# Interface chemistry of a minibinder designed against a DUF4145 protein

The target was a DUF4145 domain-containing protein from Pseudomonadota.

Target sequence: MTTGFSTNHDIFQRLKAIFLAAKEDYEGGYIFSIRSLVQAEIFDSELEQAGELLRAGYVGAAAVIAGVVLETALRDSCSQRSIDMGKLDKMNADMAKAGVYSILVQKQITAFADIRNNAAHGNYEKFNNDDIVSMISRIERILAEHLGN

Starting binder sequence: SPSSIDRREIILIANLLFRAVRNGADEAIENLISFLAHSGLVDEEDARKAVKKLKENVEKNPEEAFEEFLEDLLELMDQ

All structures and outcomes described here were computational predictions, and none was measured.

## 1. Arg19→Val, Asn23→Ile and His38→Leu

The starting binder was the initial baseline. Its Arg19 lay against target Ile42 and Phe43 and formed a salt bridge with Glu46, its Asn23 grazed the target, and its His38 engaged target His121 and the Ala120 backbone. With all three replaced, predicted binding was far weaker. No reliable pose emerged, so the loss of the arginine and histidine contacts remained only a possible cause.

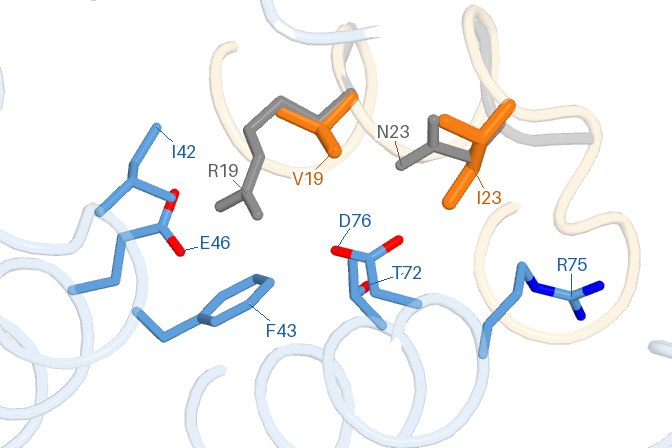
Arg19→Val and Asn23→Ile are overlaid on the baseline pose near target Phe43, Glu46 and Arg75, with old side chains gray, new ones orange and target residues blue. Each close-up shows one of several predicted models, with close polar atoms joined by dashes; the text follows the consensus of the predictions, so the two can differ.

## 2. Arg19→Phe, Asn23→Glu and Asn31→Met

This mutant replaced binder Arg19 and Asn23 together with Asn31, which hydrogen-bonded to target Asn117 and touched Ala120. The combination appeared strongly unfavorable to modelled binding. The binder could not be placed with confidence. Nonpolar residues at positions 19 and 31 may have left target Glu46 and Asn117 without partners, although no replacement was isolated.

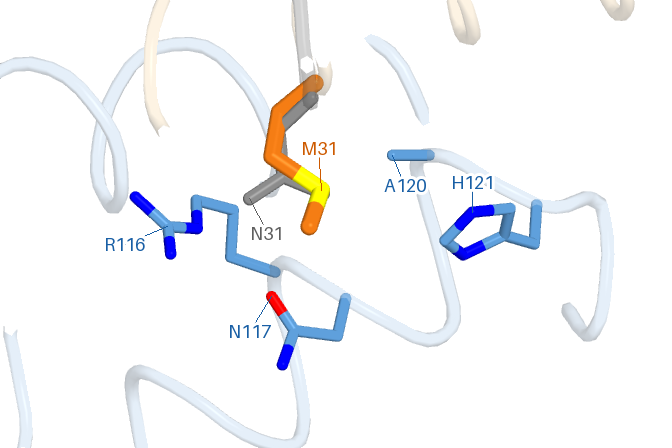
Asn31→Met is shown with target Arg116, Asn117, Ala120 and His121.

## 3. Ile5→Pro, Asp6→Glu and Glu27→Asp

Binder Ile5 touched target Ala56 and Tyr58, and binder Asp6 hydrogen-bonded to that tyrosine. Binder Glu27 engaged target Arg116 and the Leu88 backbone, close to the like-charged Glu71. Modelling suggested that the binder lost affinity upon these replacements, and the baseline stood.

In a shifted pose, Pro5 and Glu6 still reached target Tyr58, while Asp27 paired with target Lys87. Proline's smaller packing surface or aspartate's shorter reach may have contributed.

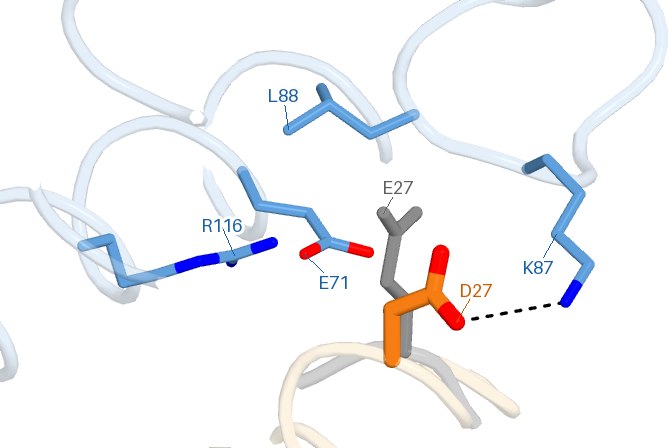
Glu27→Asp is shown with target Glu71, Lys87, Leu88 and Arg116.

## 4. Asn31→Asp

Binder Asn31, which met target Asn117 and Ala120 from helix 2, was exchanged for its acidic counterpart. The predicted interface was more stable, and this mutant became the baseline.

Asp31 kept both contacts and added a salt bridge with target Arg116. As the pose shifted, binder Glu27 gave up that arginine and settled against target Lys87. Aspartate probably suited the site because it supplied a complementary charge with almost no change in shape.

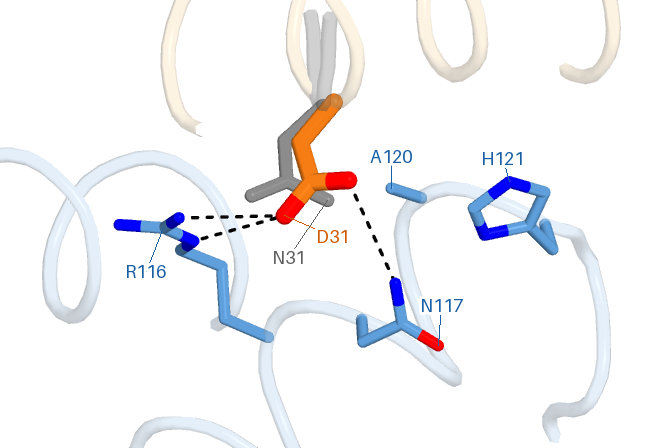
Asn31→Asp is shown beside target Arg116, Asn117 and Ala120.

## 5. Leu16→Phe, Asn23→Lys and Ser34→Leu

In the baseline binder, Leu16 rested on target Ile65 and Val68, Asn23 touched target Arg75, and Ser34 hydrogen-bonded to the target's Ala120 backbone. The triple mutant was predicted to bind far more weakly.

Phe16 met target Glu46, Ile65 and Val69, Lys23 paired with target Asp76, and Leu34 touched target Ala120 and His121. However, binder Leu12 lost packing and Asp31 lost its hydrogen bond. The bulkier residues may have levered the helices out of position.

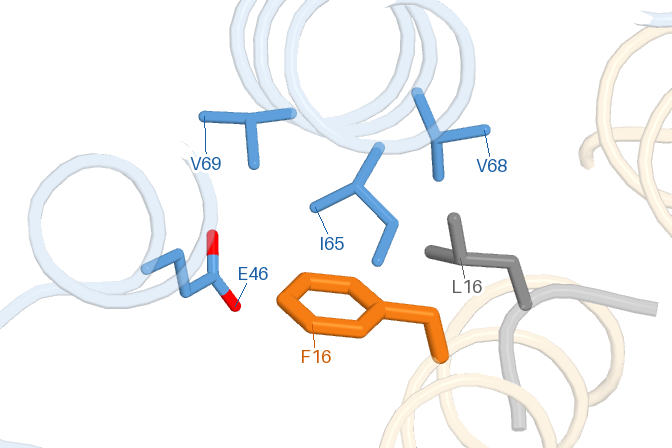
Leu16→Phe is shown among target Glu46, Ile65, Val68 and Val69.

## 6. Leu32→Arg

Leu32, in binder helix 2, lay against target Val68. Arginine at this position seemed highly unfavorable to predicted binding and was not retained. No dependable pose was obtained, but a long, charged side chain would probably be costly to bury against this nonpolar surface.

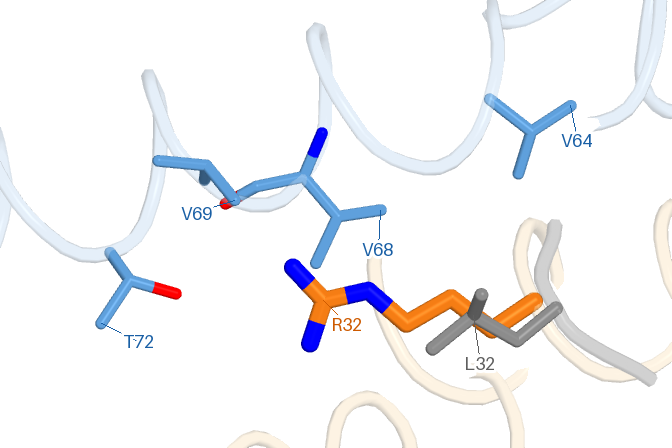
Leu32→Arg is overlaid on the baseline pose near target Val64, Val68, Val69 and Thr72.

## 7. Pro2→Val

Pro2, in the binder's N-terminal loop, only brushed target Tyr58. Modelling suggested that the binder roughly retained its affinity with valine, and the baseline was kept. Val2 made no persistent contact, although binder Ile5 reached target Leu53 in a shifted pose. The position was probably too peripheral to matter.

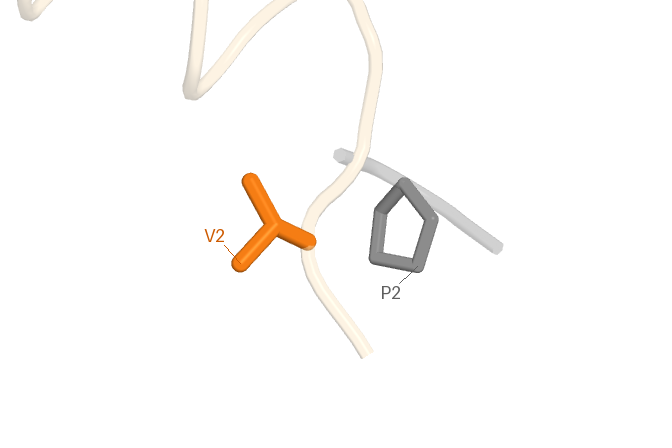
Pro2→Val is shown with the old binder overlaid on the new pose and no target residue near enough to draw.

## 8. Asp6→Tyr, Phe35→Leu and Glu67→Arg

Binder Asp6 hydrogen-bonded to target Tyr58, while binder Phe35 covered target Gly60, Ala61, Val64 and Ala120. Glu67, in binder helix 4, had no lasting target contact. After these replacements the modelled interface was much less stable.

Tyr6 kept the hydrogen bond and Arg67 remained unengaged. Leu35 reached only target Ala61 and Val64 and lacked the backbone hydrogen bond that Phe35 had made with Ala120. Leucine may have underfilled this site, although lost packing around target Tyr58 offered another explanation.

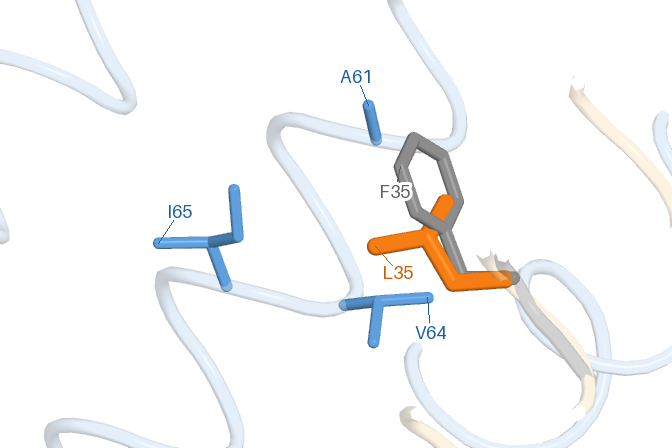
Phe35→Leu is shown near target Ala61, Val64 and Ile65, with the old binder overlaid on the new pose.

## 9. Ala28→His

Ala28, in binder helix 2, sat against target Val68. The histidine mutant's computed binding was far weaker than that of the baseline. It yielded no trustworthy pose, and a likely inference was that the helices approached too closely here to admit a ring in place of a methyl group.

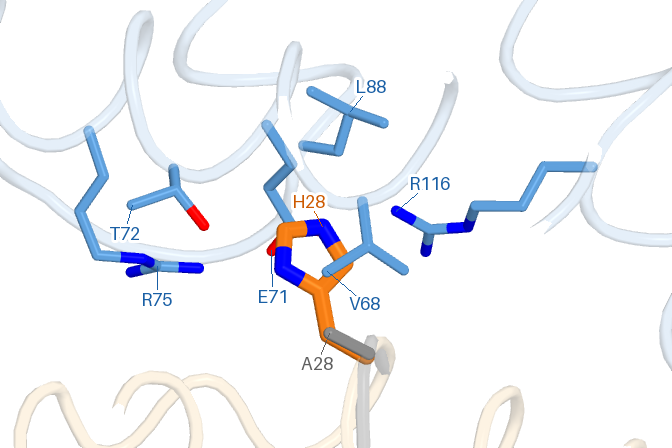
Ala28→His is overlaid on the baseline pose near target Val68, Glu71, Thr72 and Arg75.

## 10. Arg8→Gln and Asn23→Gln

At opposite ends of binder helix 1, Arg8 formed a salt bridge with target Glu52 and Asn23 touched target Arg75. The two glutamines appeared favorable to predicted binding and were carried forward.

Gln8 hydrogen-bonded to Glu52. Gln23 kept the Arg75 contact and added hydrogen bonds to target Asp76 and the Thr72 backbone, while binder Arg19 gained contacts with target Phe43 and Thr72 as the pose shifted. The longer amide at position 23 plausibly reached partners that asparagine could not, but neither replacement was tested alone.

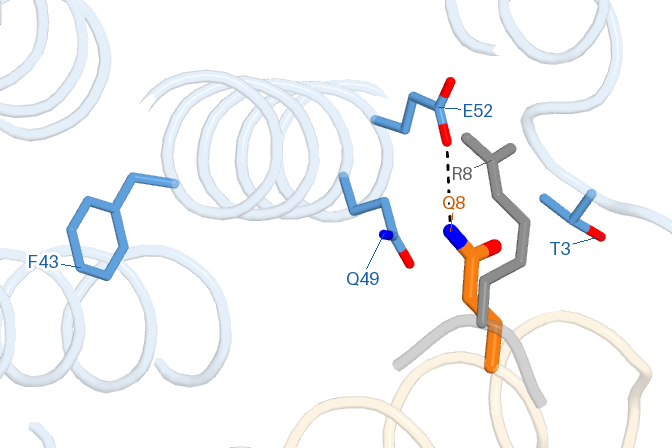
Arg8→Gln is shown with target Thr3, Phe43, Gln49 and Glu52.

## 11. Leu12→Phe

Leu12, midway along binder helix 1, nestled among target Glu46, Gln49 and Ile65. Modelling suggested a large loss of affinity upon its replacement. Phe12 kept Gln49 and Ile65 but lost Glu46, and binder Asp6 and Glu9 lost contacts with target Tyr58. The rigid ring probably fitted poorly, disturbing contacts further along the helix.

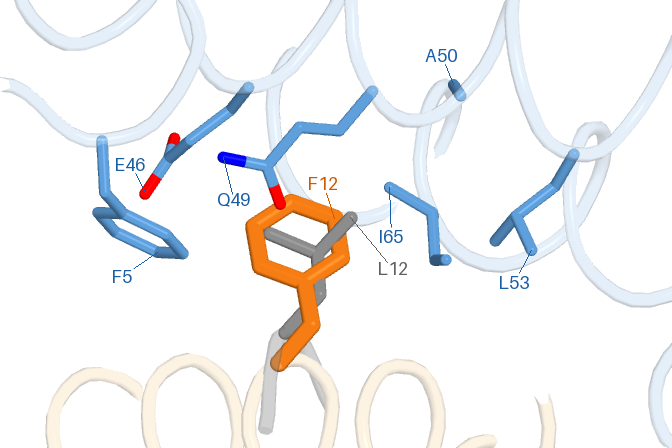
Leu12→Phe is shown among target Glu46, Gln49, Leu53 and Ile65.

## 12. Ile5→Glu and Ser34→Ala

Binder Ile5 touched target Tyr58, and binder Ser34 hydrogen-bonded to the target's Ala120 backbone. After both replacements the predicted interface was about as stable as before, and neither was adopted. Glu5 still lay against Tyr58, and Ala34 touched target His121, suggesting that neither the branched side chain nor the hydroxyl was essential.

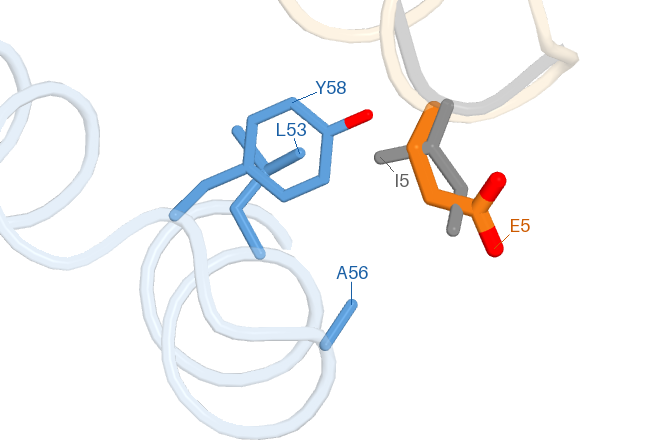
Ile5→Glu is shown near target Leu53, Ala56 and Tyr58, with the old binder overlaid on the new pose.

## 13. Ser4→Met and Leu12→His

Binder Ser4 scarcely reached target Met1, whereas binder Leu12 contacted target Glu46, Gln49 and Ile65. This mutant's predicted binding fell far below that of the baseline.

Met4 only skimmed target Thr7. His12 hydrogen-bonded to Gln49 but lost Glu46 and Ile65 in a shifted pose. Taken with the phenylalanine mutant, this suggested that position 12 depended on leucine's aliphatic shape, although an effect of Met4 could not be excluded.

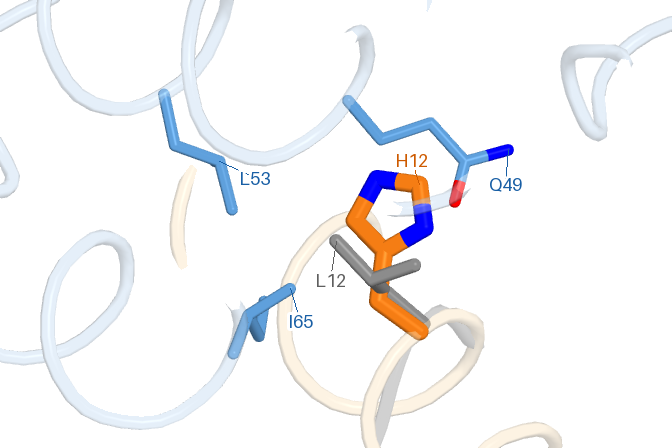
Leu12→His is shown near target Gln49, Leu53 and Ile65, with the old binder overlaid on the new pose.

## 14. Ile13→Arg

Ile13, in binder helix 1, rested on target Ile65. Arginine here seemed strongly unfavorable to modelled binding. The binder took a different pose, with Arg13 hydrogen-bonding to target Tyr124 and the backbones of Ala119 and Ala120. The original hydrophobic site probably could not accommodate the charge.

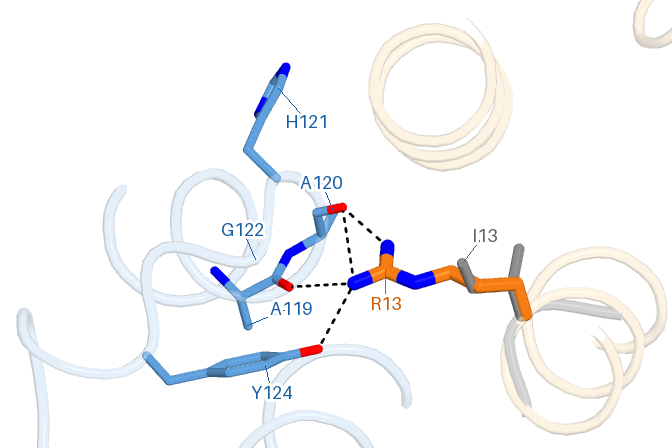
Ile13→Arg is shown near target Ala119, Ala120 and Tyr124, with the old binder overlaid on the new pose.

## 15. Ile5→Glu, Glu9→Ile and Phe69→Leu

Binder Ile5 touched target Tyr58, and binder Glu9 lay on target Leu53, Tyr58 and Ala61. Phe69, in binder helix 4, made no consistent target contact. Modelling suggested that the binder gained affinity, and all three replacements entered the baseline.

Ile9 occupied the same patch as Glu9, Glu5 added target Leu53, and Leu69 remained unengaged. Binder Gln8 and Ser34 gained hydrogen bonds to target Gln49 and His121, respectively, while binder Asp6 lost its bond to Tyr58. Removing a charge from a nonpolar patch was a plausible explanation, since Glu5 had appeared in a neutral mutant, but Ile9 was never isolated.

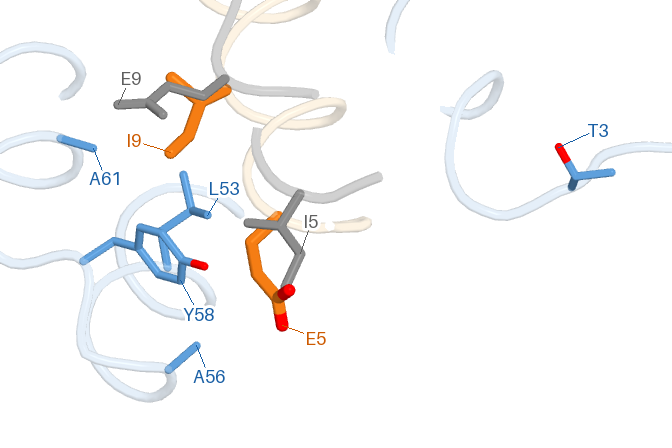
Glu9→Ile and Ile5→Glu are shown with target Leu53, Ala56, Tyr58 and Ala61.

## 16. Ser34→Ala

Binder Ser34 now touched target Ala120 and His121 and hydrogen-bonded to the latter. With alanine, the modelled interface was plausibly as stable as before, and serine was kept. Ala34 preserved both packing contacts, implying that the hydrogen bond contributed little.

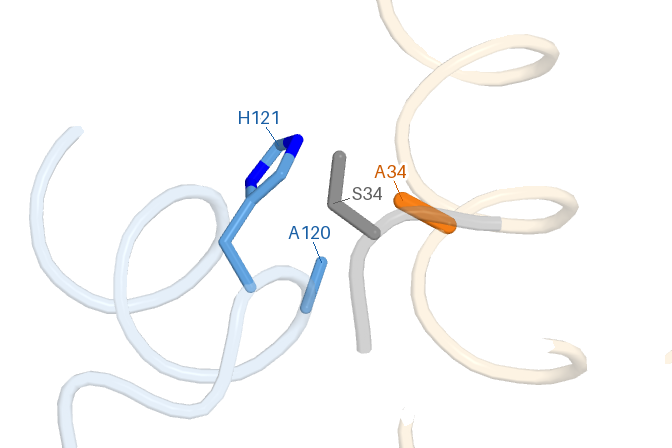
Ser34→Ala is shown beside target Ala120 and His121.

## 17. Ser3→Ile and Leu32→Ile

Ser3, in the binder's N-terminal loop, hydrogen-bonded to target Tyr58, and binder Leu32 contacted target Val68. The mutant's predicted binding was on par with that of the baseline, which was retained. Ile3 had no stable contact, while Ile32 still met Val68. Unlike arginine, isoleucine presumably preserved the nonpolar character that this site needed.

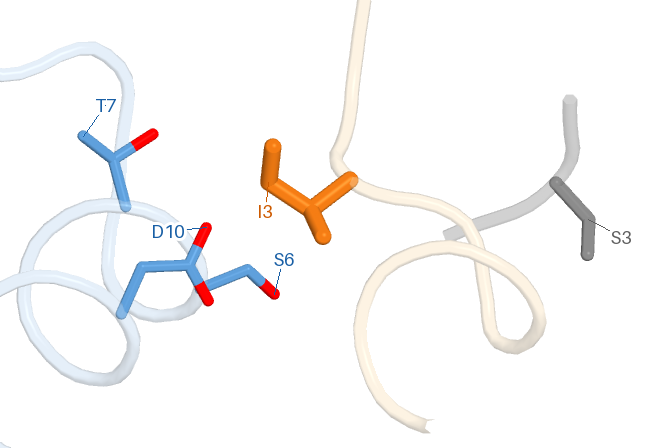
Ser3→Ile is shown near target Ser6, Thr7 and Asp10, with the old binder overlaid on the new pose.

## The final design and the target's preferences

The best design was mutant 15, which carried Ile5→Glu, Arg8→Gln, Glu9→Ile, Asn23→Gln, Asn31→Asp and Phe69→Leu. Its interface was modelled with confidence, and its predicted binding was far better than that of the starting binder.

Final binder sequence: SPSSEDRQIIILIANLLFRAVRQGADEAIEDLISFLAHSGLVDEEDARKAVKKLKENVEKNPEEAFEELLEDLLELMDQ

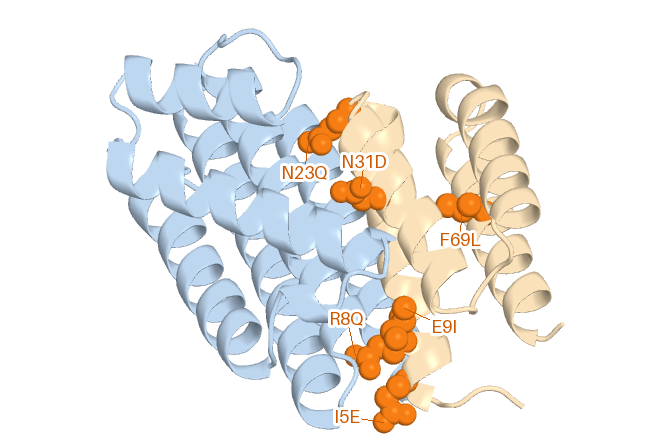
The final complex is shown with the target pale blue, the binder pale orange and the side chains that differ from the start as orange spheres.

The predictions favored a closely fitted nonpolar core on binder helices 1 and 2. Aliphatic residues at positions 12, 13, 16 and 32 and a small alanine at 28 covered target Ile65 and Val68. Binder Ile9 extended this surface to target Leu53 and Tyr58, and the aromatic Phe35 spanned target Gly60, Ala61, Val64 and Ala120.

Around this core, the predictions favored polar residues of matching charge and reach. The clearest case was binder Asp31, facing target Arg116 and Asn117. Binder Gln23 beside target Thr72 and Asp76, and binder Arg19 beside target Glu46, were supported only by combined replacements. Binder positions 2, 3, 5 and 34 tolerated some variation.

The changes to avoid, on these predictions, were arginine at binder positions 13 or 32 and rings at 12 or 28. With less certainty, the same applied to enlarging Leu16, shrinking Phe35 or removing Arg19.